Interviewer: The target is a Fic family protein from Lachnospiraceae: MFGGGAILAFCSLPHSKAEIAEHCGYKSTKNFTKKYLRPLLDSGALNMTVPDKPNSRNQKYIAAHTK

The starting nanobody, numbered sequentially along its chain, is: QVQLQESGGGLVQAGGSLRLSCAASGTISSIYPMGWYRQAPGKQREWVAGIYSGGNTVYADFVKGRFTISRDNAKNTVFLQMNSLKPEDTAVYYCNRMGGYRAFKKNPWGKGTQVTVSS

This is the structural model for those sequences.
């Protein structure tokens, strides 16, 4: 189950790329950041917990807004 | 142009408390969700806590109920109450809006406020 809304709802608490992919039922993480996370980061809807290093292995993502 | 000024840091013993303040010029703190971040020497800057426009709050796992973020929109000020401080909380603390990769490009970081926790 995939879409920007589902990712943002899941990230009401911080989650890693792997956790997000697993929650959304995505078996492959190839290009996952570019395809699904980057648009949300570019729009400002998603926030990084390690803002200075986008590719940090410790990176998690948190929604920047709540409903 | 938005200006962010952090204050309230200092030297405290482990178990102590500090209250940080973030004065924001303009409307940034009334419009955008705001966050506290920290950077220890030799480490990456990391998100600590956030407060959304509606007042809901969210915290990094390492906070474990020890910190409380709050906001006074009338004064364009965001606070971080830090209790039960540990030596590993030693860092420079920064505030900024949350908003992804481009938010930080548009909103330069302030100078931060140093928090030092001795054992």
């Amino acid at each position: 189950m995939f879409g920007g809304g589902a990712i943002l709802a899941f990230c009401s608490l911080p989650h890693s790329k792997a956790e997000i992919a697993e929650h959304c039922g995505y078996k492959s993480t190839k290009n996952f950041t570019k395809k699904y996370l980057r648009p949300l980061l570019d729009s400002g809807a998603l926030n990084m917990t390690v803002p200075d290093k986008p590719n940090s292995r410790n990176q998690k993502y948190i929604a920047a807004h709540t409903k | 142009q938005v200006q962010l000024q952090e204050s309230g840091g200092g030297l405290v013993q482990a178990g102590g408390s500090l209250r940080l303040s973030c004065a924001a010029s303009g409307t940034i703190s009334s419009i955008y969700p705001m966050g506290w971040y920290r950077q220890a020497p030799g480490k990456q800057r990391e998100w600590v806590a956030g407060i959304y426009s509606g007042g809901n709050t969210v915290y990094a796992d390492f906070v474990k109920g020890r910190f409380t973020i709050s906001r006074d929109n009338a004064k364009n000020t965001v606070f971080l109450q830090m209790n039960s401080l540990k030596p590993e909380d030693t860092a420079v603390y920064y505030c900024n809006r949350m908003g992804g990769y481009r938010a930080f490009k548009k909103n330069p970081w302030g100078k931060g406020t140093q928090v030092t926790v001795s054992s």

Designer: All structures and binding changes here are computed predictions, not measurements.

Interviewer: What does Y52F do in the binder's CDR2?

Designer: It ranks far worse. Binder Y52 hydrogen-bonds to the backbone of target A63 and rests against A64, H65 and T66. Phenylalanine lacks the hydroxyl, which suggests that bond matters, but the candidate has no reliable pose to inspect.

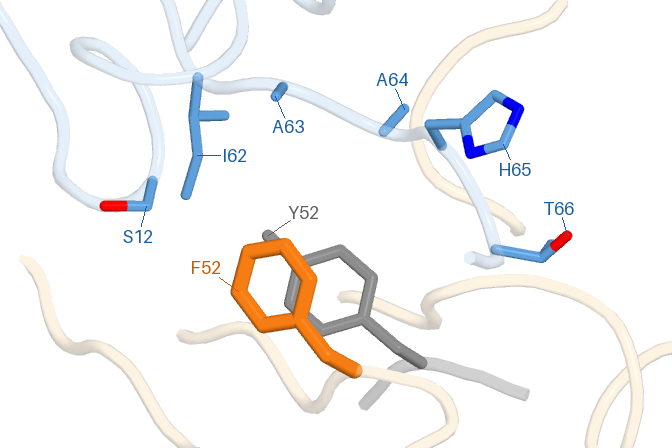
Y52F is shown with the old side chain gray, the new one orange, and target residues, including A63 to T66, blue. The close-ups each come from a single predicted structure, whose polar contacts are dashed; the description keeps to bonds found in a majority of the models.

Interviewer: What about G100P in CDR3?

Designer: The calculation disfavors it. Binder G100 makes a backbone hydrogen bond with target L46, whereas proline lies against S43 and G44. Its rigid ring and missing amide hydrogen probably rearrange the loop, and a new backbone bond between binder Y101 and target L41 apparently cannot compensate.

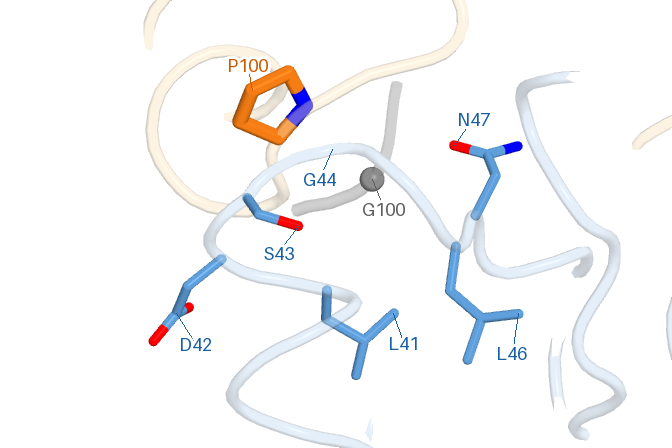
G100P is shown with target L41 to G44, L46 and N47.

Interviewer: Suppose CDR2 takes Y52I, V58F and Y59R together.

Designer: Predicted affinity is much lower. Originally, binder V58 touches target I62 and Y59 has no stable contact. Isoleucine cannot make Y52's side-chain hydrogen bond, but with three mutations and no dependable pose, the cause stays open.

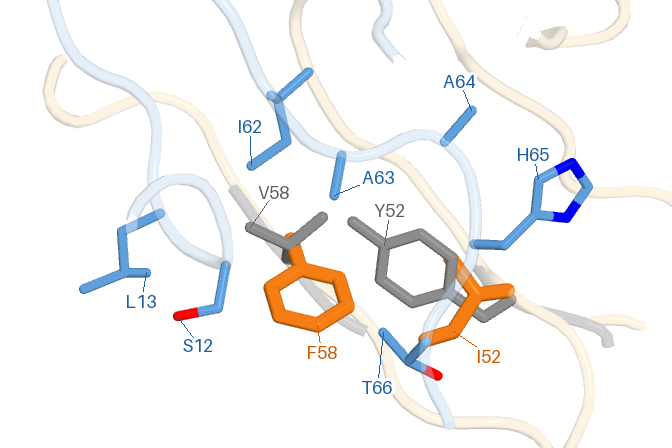
Y52I and V58F are overlaid on the earlier pose, with target S12, L13 and I62 to T66.

Interviewer: How does P33A in CDR1 fare?

Designer: It ranks better and becomes the parent sequence. Proline sits against target A64 and H65, while alanine only grazes A64. Binder Y101 gains contact and a backbone bond with target L41, but that also happens with G100P, so the contacts don't clearly explain the gain.

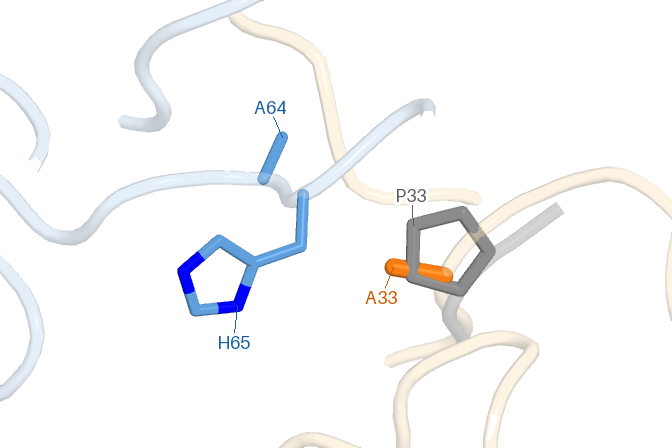
P33A is shown beside target A64 and H65.

Interviewer: And Y52R on that background?

Designer: The modelled interface improves, and the mutation is carried forward. Arginine keeps the bond to target A63 and the contacts with A64 and H65, adds a bond to the S12 backbone, and touches S12 and T66. Its long side chain carries several hydrogen-bond donors, plausibly suiting backbone carbonyls on separate stretches of the target. Elsewhere, binder A33 settles against target A64, binder V58 reaches target L13, and binder D61 forms a salt bridge with target K60.

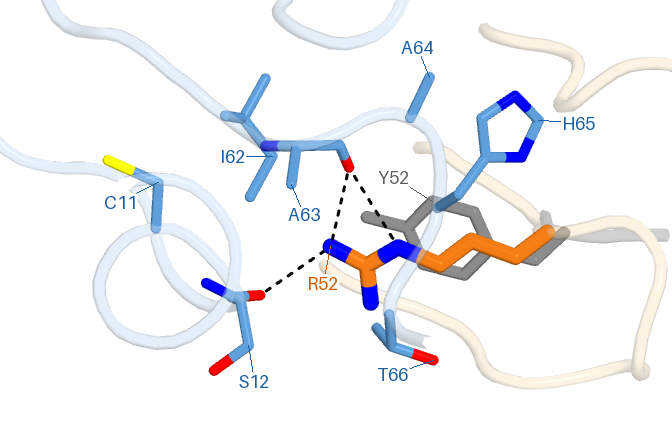
Y52R is shown with target C11, S12 and I62 to T66.

Interviewer: What comes of combining A33P, G54N and F104G?

Designer: This candidate is favored and becomes the parent sequence. The restored proline meets target H65 as well as A64, and binder N54 brushes target T66 and K67, where glycine had no lasting contact. CDR3 gives up contacts, pairing binder with target: F104 with P51, M98 with I62, Y101 with P54, and G100's backbone bond with L46. That bond thus seems dispensable here, though no single mutation can take credit for the gain.

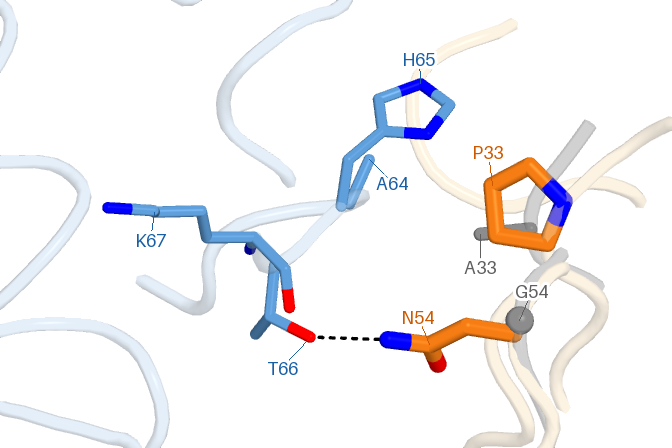
A33P and G54N are shown with target A64 to K67.

Interviewer: What happens with Y101I in CDR3?

Designer: Predicted affinity is about the same, so the parent sequence stays. Tyrosine lies against target M48 and P51, while isoleucine finds no stable partner. Those ring contacts appear to contribute little.

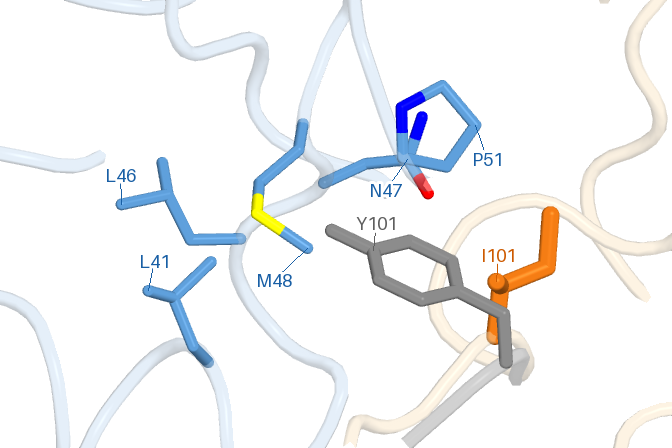
Y101I is shown with target L41, L46 to M48, and P51.

Interviewer: How about P33F?

Designer: The modelled interface deteriorates sharply. Phenylalanine touches target I62, A63 and A64 but leaves H65, and binder Y37 loses its hydrogen bond to target N47. The bulky ring may push the surfaces out of register.

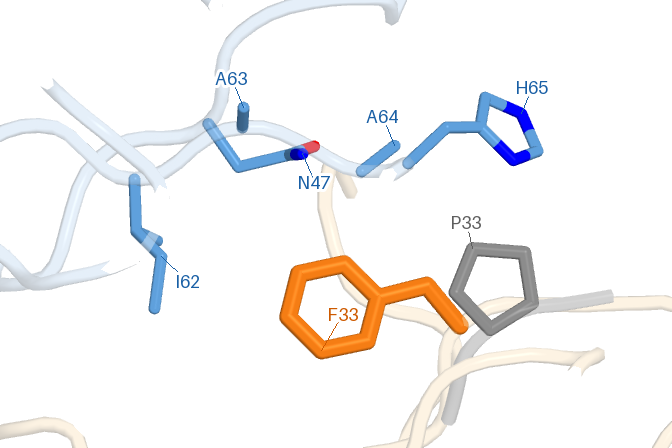
P33F is shown with target N47 and I62 to H65.

Interviewer: Take R52Y, N56G and R102K together.

Designer: They rank far worse. Tyrosine keeps the bond to target A63 but loses S12 and T66. The faint contacts of binder N56 with target T66, and binder R102 with target L41 and D42, disappear. Binder V58 and M98 also part from target L13 and A64, although binder R45 and Y101 gain contacts. Reversing the favorable Y52R is a likely contributor, but it isn't isolated here.

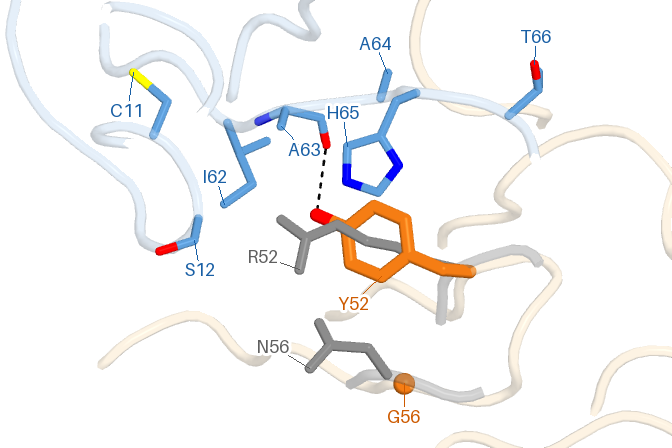
R52Y and N56G are shown with target C11, S12 and I62 to T66.

Interviewer: Where does P33I land?

Designer: It is strongly disfavored. Isoleucine retains target A64 but not H65. Binder Y37 again loses its bond to target N47, and binder V58 and M98 lose target L13 and A64. Since alanine and proline both fit, this site probably needs a compact residue.

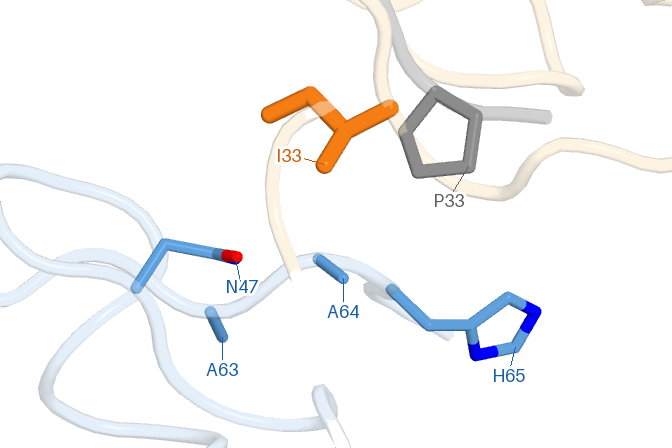
P33I is shown with target N47 and A63 to H65.

Interviewer: What of S53Q, N56L and Y59W in CDR2?

Designer: Predicted affinity is lower. Before and after, these positions only skim target H65, T66 and P14, respectively. Binder R52, however, loses its close packing against target S12, A64 and H65, so the combination may act by unsettling that arginine.

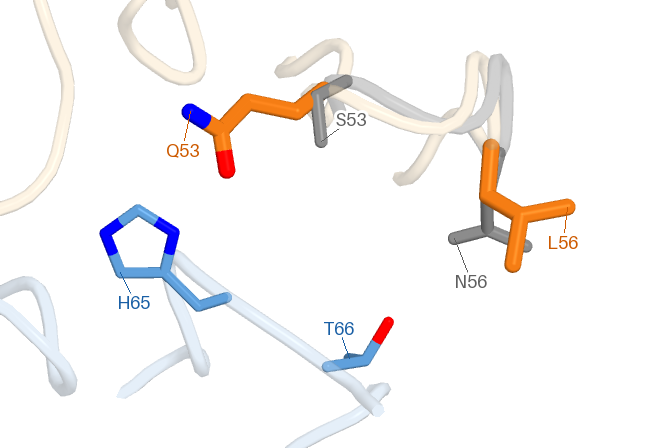
S53Q and N56L are shown beside target H65 and T66.

Interviewer: How is R102I in CDR3 judged?

Designer: It ranks about level and isn't kept. Arginine only brushes target L41 and D42, and isoleucine holds no steady contact. Although D42 is acidic, the positive charge seems to add little.

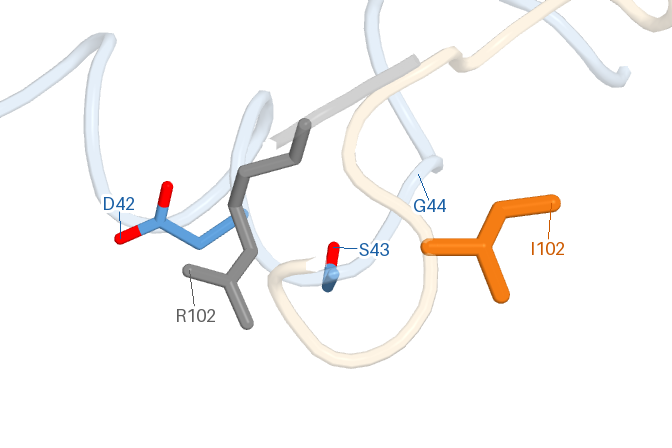
R102I is shown with the old binder overlaid on the new pose, beside target D42, S43 and G44.

Interviewer: And R52L?

Designer: Predicted affinity falls steeply. Leucine touches only target A64, and its hydrocarbon side chain cannot bond to the S12 or A63 backbone. Binder V58 also loses target L13 and I62. New contacts from binder R45 to target D52 and binder G100 to target L41 evidently don't make up the difference.

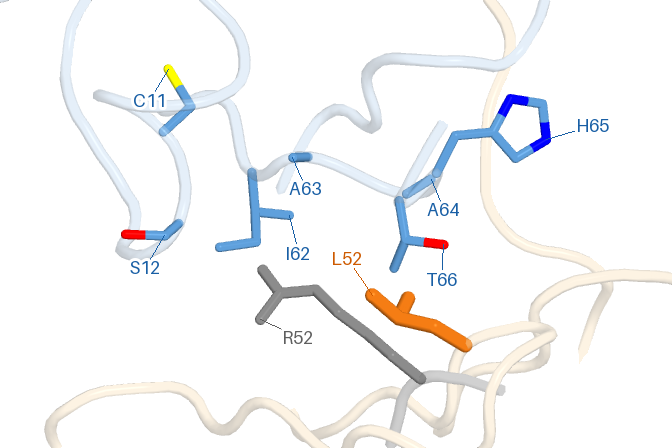
R52L is shown with target C11, S12 and I62 to T66.

Interviewer: What does R102H give?

Designer: The calculation sees essentially no change, and the parent sequence stands. The light touch on target L41 and D42 goes, as does binder Y101's contact with target M48. This fits a peripheral role for both binder side chains.

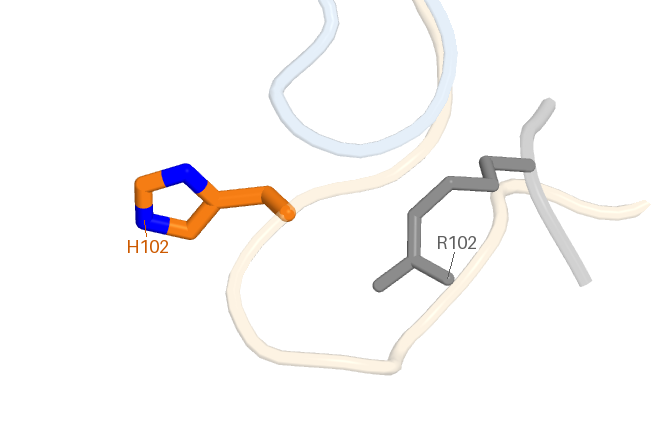
R102H is shown with the old binder overlaid on the new pose and no target residue near enough to draw.

Interviewer: What about G99N in CDR3?

Designer: It ranks about the same and isn't adopted. The hydrogen bond to target N47 uses this position's backbone, so asparagine can keep it. Binder G100 and Y101 gain backbone bonds to target N47 and L41, binder M98 shifts from target A64 to I62, and binder Y37 loses its bond to target N47. These may balance out, so losing the Y37 bond alone may not explain P33F and P33I.

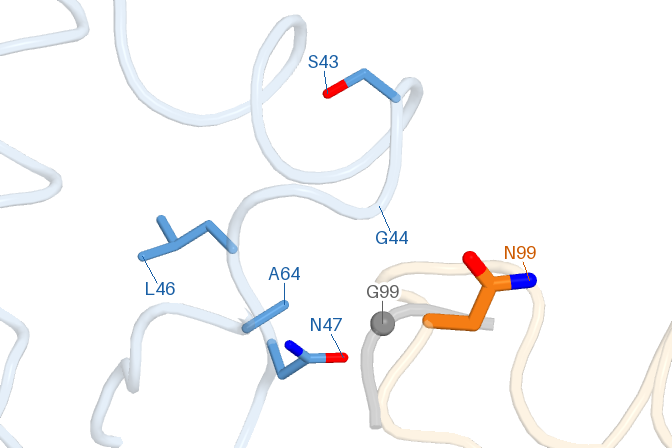
G99N is shown with target S43, G44, L46, N47 and A64.

Interviewer: How does R52S compare?

Designer: The calculation heavily disfavors it. Serine merely grazes target H65 and T66, and binder P33 loses target H65. Serine can donate a hydrogen bond, but is presumably too short to reach the backbone at target S12 or A63.

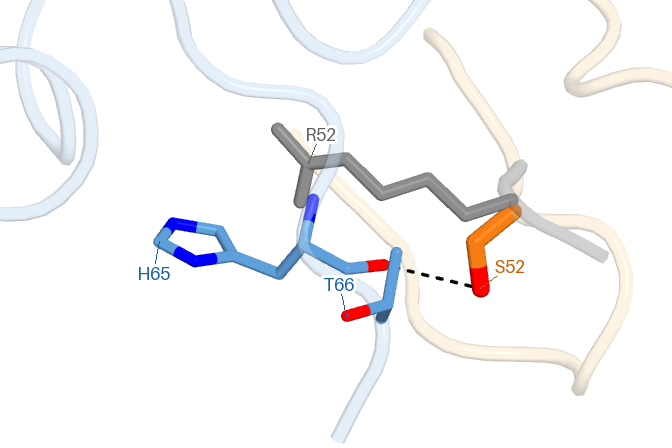
R52S is shown with the old binder overlaid on the new pose, beside target H65 and T66.

Interviewer: And R52K?

Designer: It ranks far worse. Lysine keeps the positive charge, the bond to target A63 and the contact with T66, but loses S12, A64 and H65. Binder N54 gains packing against target T66, while binder V58 loses target L13. Charge alone seems insufficient, and arginine's broad guanidinium group probably bridges the site in a way lysine's amine cannot.

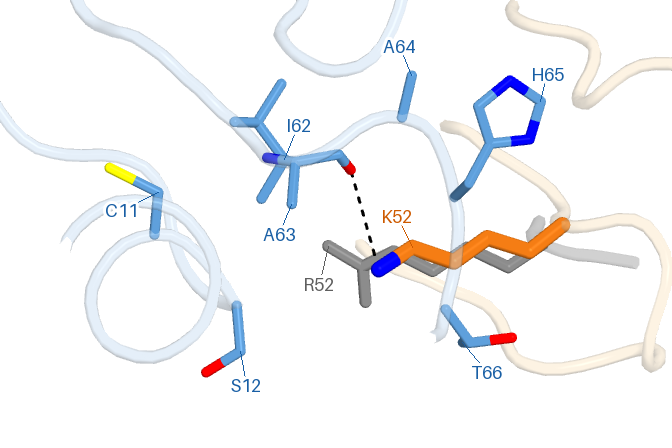
R52K is shown with target C11, S12 and I62 to T66.

Interviewer: Which design is best overall?

Designer: The one carrying Y52R, G54N and F104G, with proline restored at 33. It ranks far better than the start, and its interface is predicted with confidence: QVQLQESGGGLVQAGGSLRLSCAASGTISSIYPMGWYRQAPGKQREWVAGIRSNGNTVYADFVKGRFTISRDNAKNTVFLQMNSLKPEDTAVYYCNRMGGYRAGKKNPWGKGTQVTVSS

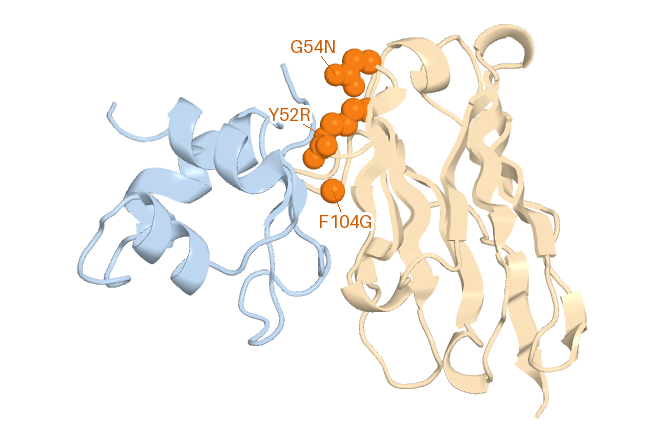
The whole final complex is shown with the target pale blue, the binder pale orange, and side chains that differ from the start as orange spheres.

Interviewer: So what does this target want from a binder?

Designer: Most clearly, the predictions favor arginine at binder 52, linking the backbones of target S12 and A63. They also favor a compact residue at binder 33, proline or alanine, beside target A64.

The modelled interface also relies on the framework. Binder W47 covers target P14, T49 and I62 and makes a backbone bond with T49. The aromatic binder residues Y37 and W109 meet target P51, and binder R45 and D61 form salt bridges with target D52 and K60. In the loops, binder V58 adds hydrophobic contact with target L13 and I62, and binder M98 lies against target N47 and A64. None of these is mutated alone, so keeping them rests on their predicted contacts.

Binder 99, 101 and 102 tolerate the mutations tried, without gain. The predictions argue against bulky residues at 33, proline at 100, and replacing or unsettling R52, even by swapping it for lysine.